Mutating an antibody Fv against a DUF4864 domain-containing protein

The target, a DUF4864 domain-containing protein from Rhodobacterales: MRLIPALLLTLTLALPRPVWAEPEAVKQVIRDQIAAFQVDDFTTAFGYATDKIQGLFGTPQNFGQMVQRGYPMVWRPTALTFLSTKDHPGGVVQSIEVQDRKGRRYVLDYLVLDTDAGWRIDGVFLRPPSDVGV

The starting antibody Fv: VH: QVQLVQSGAEVKKPGASVKVSCKAFGYDFSSFHIHWVRQAPGQGLEWVGWIYPYNGETNYAQKFQGRVTMTRDTSISTAYMELSRLRSDDTAVYYCARLEFFTQSLRIWGQGTMVTVSS VL: DIQMTQSPSSVSASVGDRVTIACRASESFISILNWYQQRPGKAPQLLIYAFSFLESGVPSRFSGSGSGTDFTLTINSLQPEDFATYYCQQSLGLILTFGGGTKLEIK

The predicted pose of the binder on its target:
Amino acid sequence: MRLIPALLLTLTLALPRPVWAEPEAVKQVIRDQIAAFQVDDFTTAFGYATDKIQGLFGTPQNFGQMVQRGYPMVWRPTALTFLSTKDHPGGVVQSIEVQDRKGRRYVLDYLVLDTDAGWRIDGVFLRPPSDVGV
Amino acid sequence: QVQLVQSGAEVKKPGASVKVSCKAFGYDFSSFHIHWVRQAPGQGLEWVGWIYPYNGETNYAQKFQGRVTMTRDTSISTAYMELSRLRSDDTAVYYCARLEFFTQSLRIWGQGTMVTVSS
Amino acid sequence: DIQMTQSPSSVSASVGDRVTIACRASESFISILNWYQQRPGKAPQLLIYAFSFLESGVPSRFSGSGSGTDFTLTINSLQPEDFATYYCQQSLGLILTFGGGTKLEIK
């Protein structure tokens, strides 16, 4: 039996989403931004950043170049794993692990805020590599 | 206006402790890490550590581990750095600064607190 | 442990000169690089963030460039207020590392 459109469930009047849905929404924003980077769609990737971040870089092209220089492991990762989530005022800090094309692993922390326009990325920083001496 | 205001200069003898305060104005104190950076006379900038006022988490440079304690009082928007067992080479200006998370830069600095350690 | 090496440690220059200050990281792509200016007796001030972006109020004669491990700060047409000490800085895991500084002195 194949897909049949249902007449039910059509009238979703907009109630605010419950707070307990935030972990999946946050992860989806991060997935979507990284997917945009994979195809060099910097306009879409820029749209997932907060207005503050957009103001710092001015254009999607400037933002994309900054990411390529400072965070290349999230520009073209070959693997993505979500780790812990921590509370932060106005949002969360979501940890992720990514793998680059050379097989190196990186852990990053994403600051994601619950804005009037939806969840948006307000910061990213790279944790020190635990197995590499300096 | 966003600013950090530090406590005044201190003169201490070797072996004593010093506690420097850093009061935040004009922003949500809990939302930003406070970093401490020191500068000995005629020398460069040296990172001491940070505190995250939201939960009190700290991270100290290995050089200061066991001698530095960073605390905060969120009710008065104030961070503290205490350095114990002072020696003459701890003579420095101690700065607090607010981290801008995305750029990983220190945009807002306190005015500095001179700590002089002499016998 | 990431080390930031600045060169030169000092430079003498005249008003109107072009000055270039180098900063080298011990590893090739760890994080964002920032630049600070410190005038005598004052706290450091953020000058350039994220490699090449000027902080608000910073004149266009300042520019940042570089990639990999090698970064530069350039001051075109040096002005009297530019005589200061300059520091580069990177962050890894919120551990900040400053370069040793470059003191720019009037000739």

Heavy-chain residues carry the prefix H:, light-chain residues carry L:, and target residues have no prefix. Numbering runs sequentially along each chain and follows no antibody scheme. All structures and effects here are computed rather than measured, with each outcome resting on how a structure prediction model rates the interface.

The site has a helical part, including I53, L56, F57, F63 and M66, and a strand part, including L111 and G123 through R127. Both are largely hydrophobic. In the starting design, CDR-H3 spans the two, CDR-L2 lies against the helices, and CDR-L3 runs along F125 and L126. CDR-H2 meets a more polar patch at D87, H88 and P89.

Each step mutates the baseline, meaning the best design so far, and is compared with it.

Q: Step 1 makes L:A50→V in CDR-L2 of the starting design. What do two extra methyl groups do?

A: The mutation is predicted to be very damaging. L:A50 rests against F57, whereas with valine the model cannot place the antibody on the target reliably. There are no new contacts to read, but a branched side chain may be too bulky for this space.

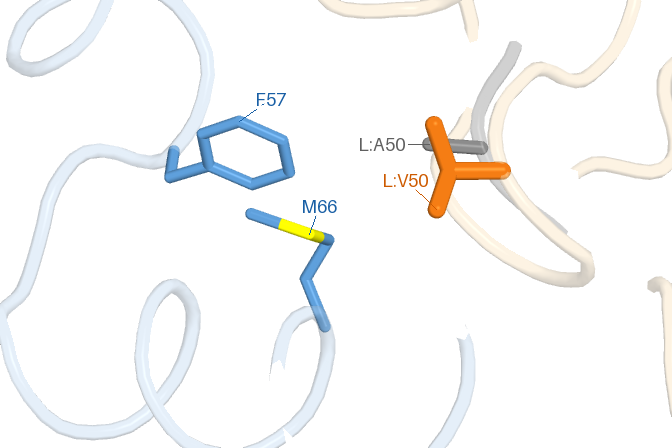
L:A50→V with target F57 and M66, showing the old side chain in gray, the new one in orange and target residues in blue. The close-ups each come from a single predicted structure, whose polar contacts are dashed; only those that persist from model to model count as bonds in the text.

Q: Step 2 adds a hydroxyl in CDR-H1 with H:F32→Y. How does the design fare?

A: This is expected to help greatly, and it becomes the baseline. The phenylalanine has no consistent contact with the target, and the tyrosine only grazes K52. A polar ring tip may suit the neighbourhood of a lysine, though so faint a contact does not explain so large a gain.

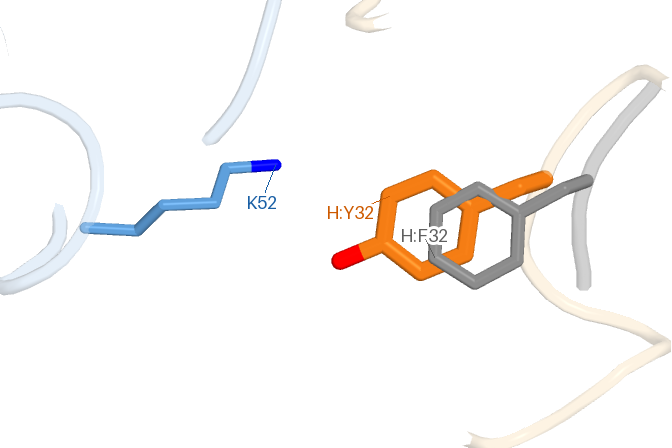
H:F32→Y with target K52.

Q: Step 3 pairs H:F101→M in CDR-H3 with L:G93→L in CDR-L3. What follows?

A: The pair is predicted to be harmful and is dropped. H:F101 covers L111, G123 and F125, while methionine keeps only F125. The leucine leans on R127 and P128, in a region the glycine only skims. Elsewhere, H:Y54 loses D87, L:F29 loses P129 and L:A50 loses F57. A flexible chain may cover the strands less well than a flat ring, but either mutation could be responsible.

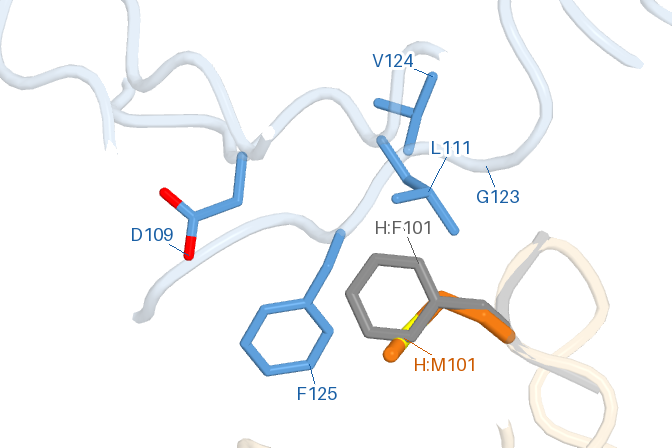
H:F101→M with target L111, G123 and F125 among the residues drawn.

Q: Step 4 tries H:F101→Y and L:G93→T at the same positions. How do these compare with the baseline?

A: Together they are predicted to be advantageous, and both are carried forward. Tyrosine keeps a ring against L111 and F125. Threonine contacts R127 and P128, and its backbone hydrogen-bonds to that of L126. H:S31 also gains a backbone hydrogen bond to H88, while L:F29 loses P129 and L:L92 loses P128. Keeping the ring while seating CDR-L3 more closely is a plausible reason, although the credit cannot be divided.

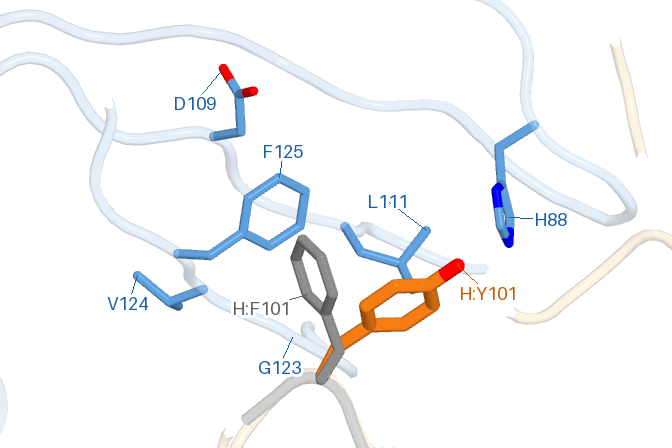
H:F101→Y amid target residues including H88, L111 and F125.

Q: Step 5 combines H:Q104→L in CDR-H3 with L:T93→S. What is the effect?

A: The combination is predicted to be tolerated, with no gain, so the baseline stays. Leucine settles against F125, which the glutamine only brushes. Serine keeps the backbone bond to L126 but gives up R127 and P128. L:L92 regains P128, while other contacts disappear, including a salt bridge from H:E100 to K52. The gains and losses may cancel.

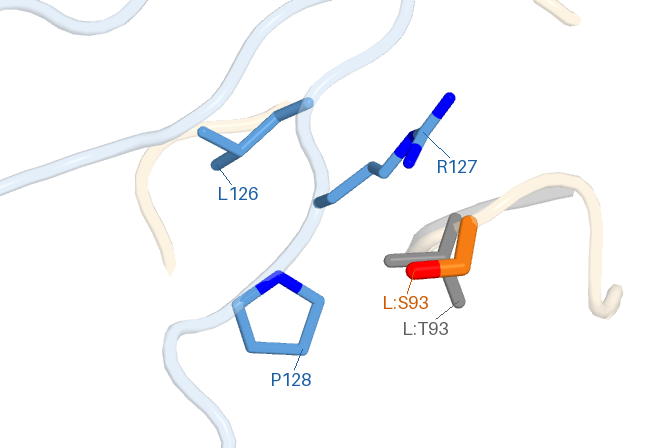
L:T93→S with target L126, R127 and P128.

Q: Step 6 reverses a charge in CDR-H3 with H:R107→D. Which way does the prediction go?

A: The design is more likely to bind, by the model, and becomes the baseline. The arginine just reaches L56, and the aspartate has no stable target partner. The bond from H:S31 to H88 and the contact of L:I30 with G70 are lost. These contacts do not explain the gain, which might come from longer-range electrostatics or from the shape of the loop.

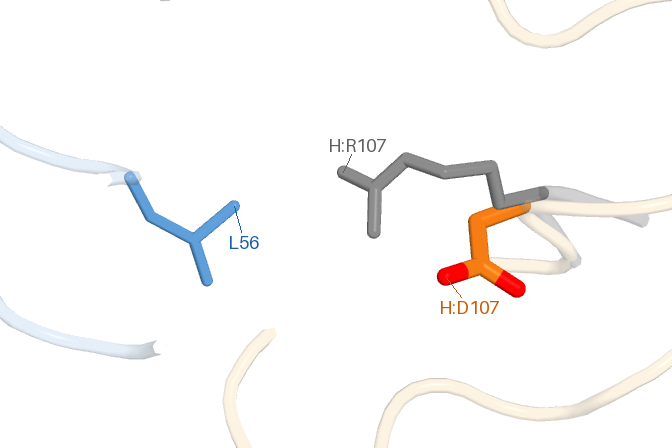
H:R107→D with target L56.

Q: Step 7 swaps neighbouring rings in CDR-H3, with H:Y101→H and H:F102→Y. What happens?

A: The swaps are predicted to be harmless but bring no advance, and neither is kept. Histidine still covers L111 and F125 and adds a hydrogen bond to D122. Like the phenylalanine, H:Y102 sits among I53, F57, F63, M66, Y71 and G123, though it loses V124. Both positions seem to accept a related ring, at least in this combination.

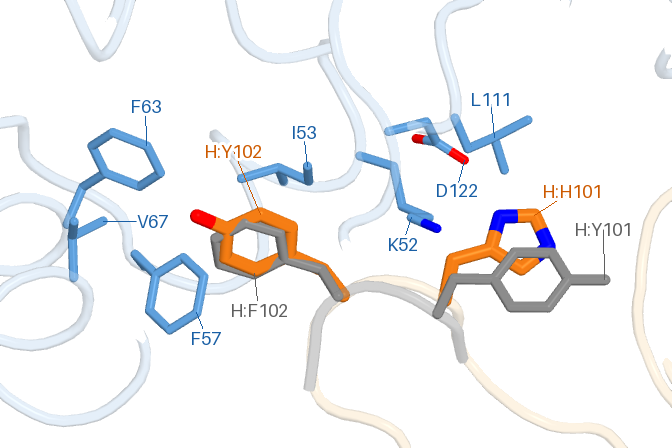
H:F102→Y and H:Y101→H with target residues including I53, F57, F63, L111 and D122.

Q: Step 8 makes L:T93→S alone. Does threonine's methyl group matter?

A: Removing it is expected neither to help nor to hurt, and the baseline keeps threonine. L:T93 lies against R127 and P128, whereas serine makes only glancing contact with L126 and P128. That packing therefore appears to contribute little.

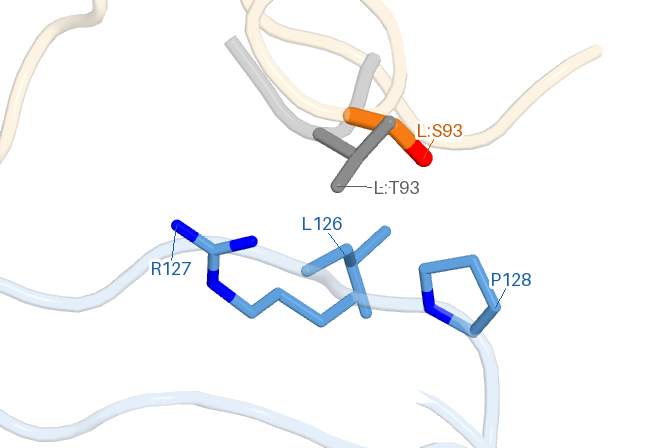
L:T93→S beside target L126, R127 and P128.

Q: Step 9 makes H:Y32→E in CDR-H1 and L:I32→L in CDR-L1. How does the model respond?

A: The pair is expected to hurt badly and is discarded. Glutamate loses the tyrosine's light touch on K52 and forms no steady contact, despite its complementary charge. Leucine meets M66 and Y71 just as isoleucine does. H:Y101 gains G123, but packing is lost between H:E100 and K52, H:F102 and F63, and H:Y54 and D87. Step 2 makes the missing tyrosine a reasonable suspect, though leucine's different branching could also disturb the fit.

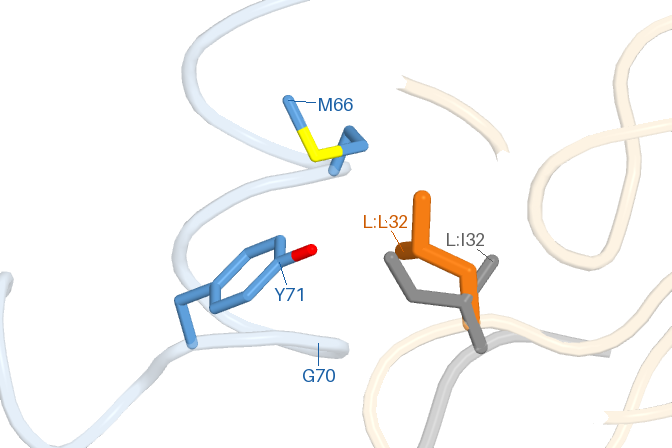
L:I32→L with target M66, G70 and Y71.

Q: Step 10 introduces L:F53→P in CDR-L2. What does proline do here?

A: By the model, it makes the antibody less likely to bind, so phenylalanine stays. The aromatic ring spans F57, N62 and M66, while proline reaches only F57. The cost probably comes from covering less of the helical surface, and proline may also constrain the loop's backbone.

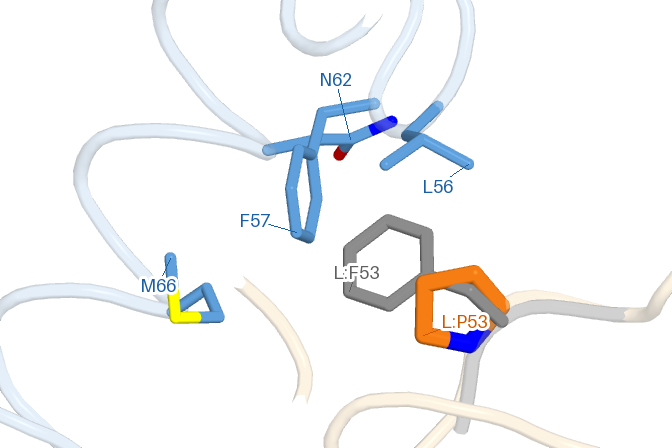
L:F53→P with target L56, F57, N62 and M66.

Q: Step 11 joins L:F29→Y in CDR-L1 to L:F53→V. What is the net result?

A: It is predicted to be highly damaging, and the baseline stands. L:F29 contacts L126, and tyrosine adds Y106, P128 and P129. Valine, like proline, holds F57 but loses N62 and M66. Among other shifts, H:F102 loses both its packing and its backbone hydrogen bond with Y71. This fits a need for a large side chain at L:53, although the tyrosine may share the blame despite its added contacts.

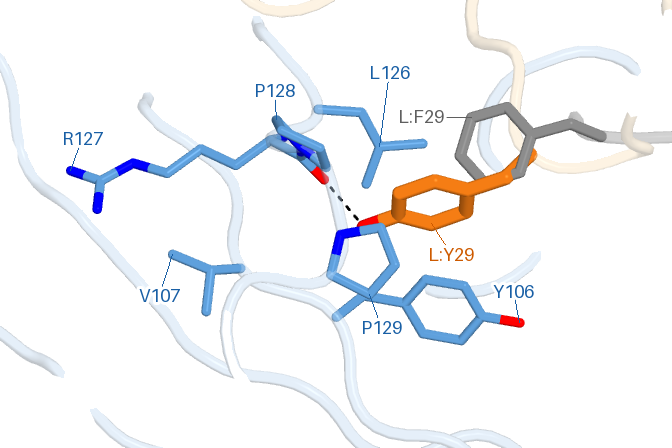
L:F29→Y with target residues including Y106, L126, P128 and P129.

Q: Step 12 enlarges a CDR-H2 ring with H:Y54→W. Does the prediction move?

A: Tryptophan is predicted to be tolerated, about level with tyrosine, and is not adopted. It covers the same D87, H88 and P89 and adds a hydrogen bond to the backbone of D87. Either ring seems to supply the packing this patch can use.

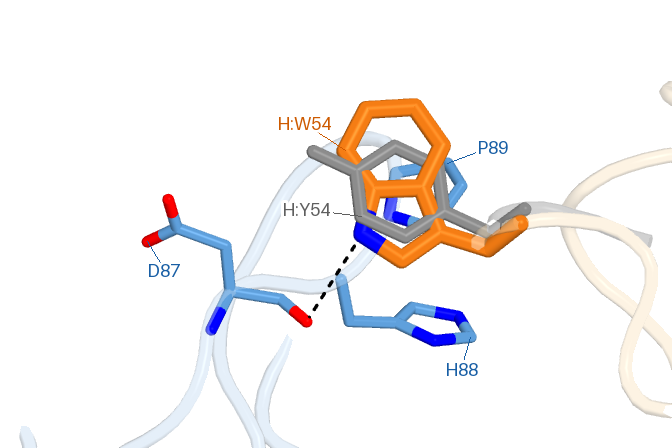
H:Y54→W with target D87, H88 and P89.

Q: Step 13 changes CDR-L2 twice, with L:F51→D and L:F53→M. How does that turn out?

A: The two are expected to hurt and are left behind. L:F51 lies across R69 and G70, while aspartate forms a salt bridge with R69 and leaves G70. Methionine keeps F57 and N62 but misses M66. L:A50 gains a backbone hydrogen bond to R69, yet H:F102 stops packing against Y71 and V124, and L:I30 loses P72. The new polar bonds apparently do not repay the lost packing, though neither mutation is tested alone.

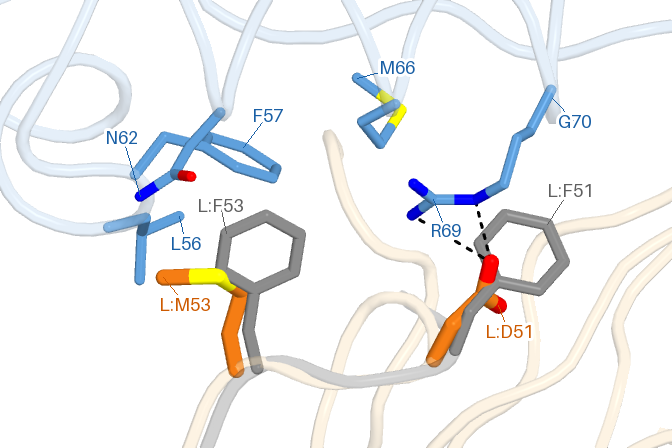
L:F53→M and L:F51→D with target residues including F57, N62, M66, R69 and G70.

Q: Step 14 places leucine in two light-chain loops, with L:A50→L and L:T93→L. What comes of it?

A: The design is far less likely to bind, by the model, and is set aside. Although larger, each leucine loses a partner: L:L50 keeps F57 without M66, and L:L93 keeps P128 without R127. H:Q104 gains F125, but CDR-H2 loses packing against D87 and H88, which suggests that the antibody shifts. Crowding at L:50 would agree with step 1, but leucine at L:93 also belongs to the harmful pair in step 3.

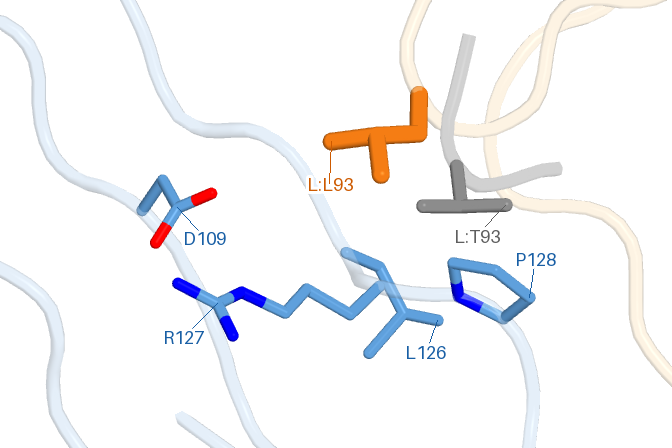
L:T93→L with target D109, L126, R127 and P128.

Q: Step 15 trims a CDR-L3 side chain with L:T93→A. What does the model make of it?

A: Alanine is predicted to be harmless, without improving matters, so the baseline is unchanged. It retains R127 and P128 and makes the backbone hydrogen bond to L126, while L:I30 loses M73. Taken with step 8, this suggests that neither the hydroxyl nor the branching of threonine is needed.

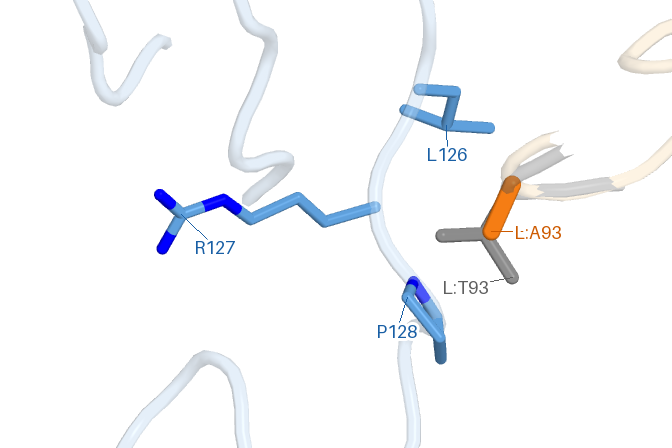
L:T93→A with target L126, R127 and P128.

The best design overall is the baseline set in step 6, carrying H:F32→Y, H:F101→Y, H:R107→D and L:G93→T. By the model, it is far more likely to bind than the starting Fv, and its interface is predicted with confidence.

Its sequence: VH: QVQLVQSGAEVKKPGASVKVSCKAFGYDFSSYHIHWVRQAPGQGLEWVGWIYPYNGETNYAQKFQGRVTMTRDTSISTAYMELSRLRSDDTAVYYCARLEYFTQSLDIWGQGTMVTVSS VL: DIQMTQSPSSVSASVGDRVTIACRASESFISILNWYQQRPGKAPQLLIYAFSFLESGVPSRFSGSGSGTDFTLTINSLQPEDFATYYCQQSLTLILTFGGGTKLEIK

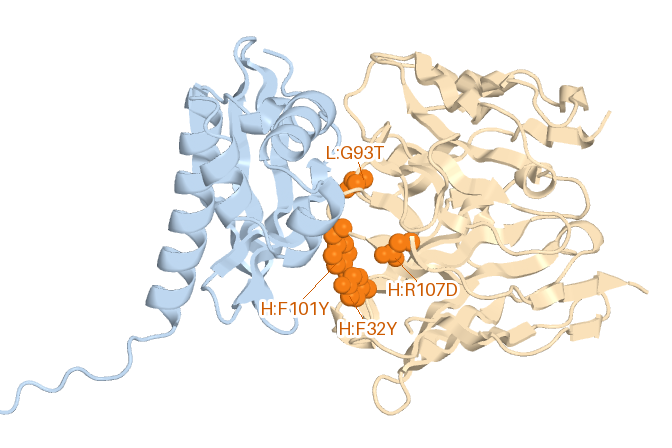
The whole final complex, with the target in pale blue, the binder in pale orange and the side chains that differ from the start as orange spheres.

Against this target, the predictions favor rings at the centre of the interface. H:F102 sits among I53, F57, F63, M66 and Y71, while H:Y101 covers L111 and F125. On the helices, they favor a small alanine at L:50 with aromatic L:F51 and L:F53 nearby. Around this core, H:E100 pairs with K52, H:Y52 hydrogen-bonds to H88, and tyrosine or tryptophan at H:54 covers D87 through P89. Threonine, serine and alanine serve about equally at L:93. Tyrosine at H:32 and aspartate at H:107 are each predicted to be helpful despite little or no direct contact.

The predictions disfavor larger side chains at L:50 and loss of the ring at L:53. With less certainty, because these appear only in paired mutations, they also argue against glutamate at H:32, methionine at H:101, aspartate at L:51 and leucine at L:93. Overall, they favor preserving the close hydrophobic fit over adding a hydrogen bond or salt bridge at its expense.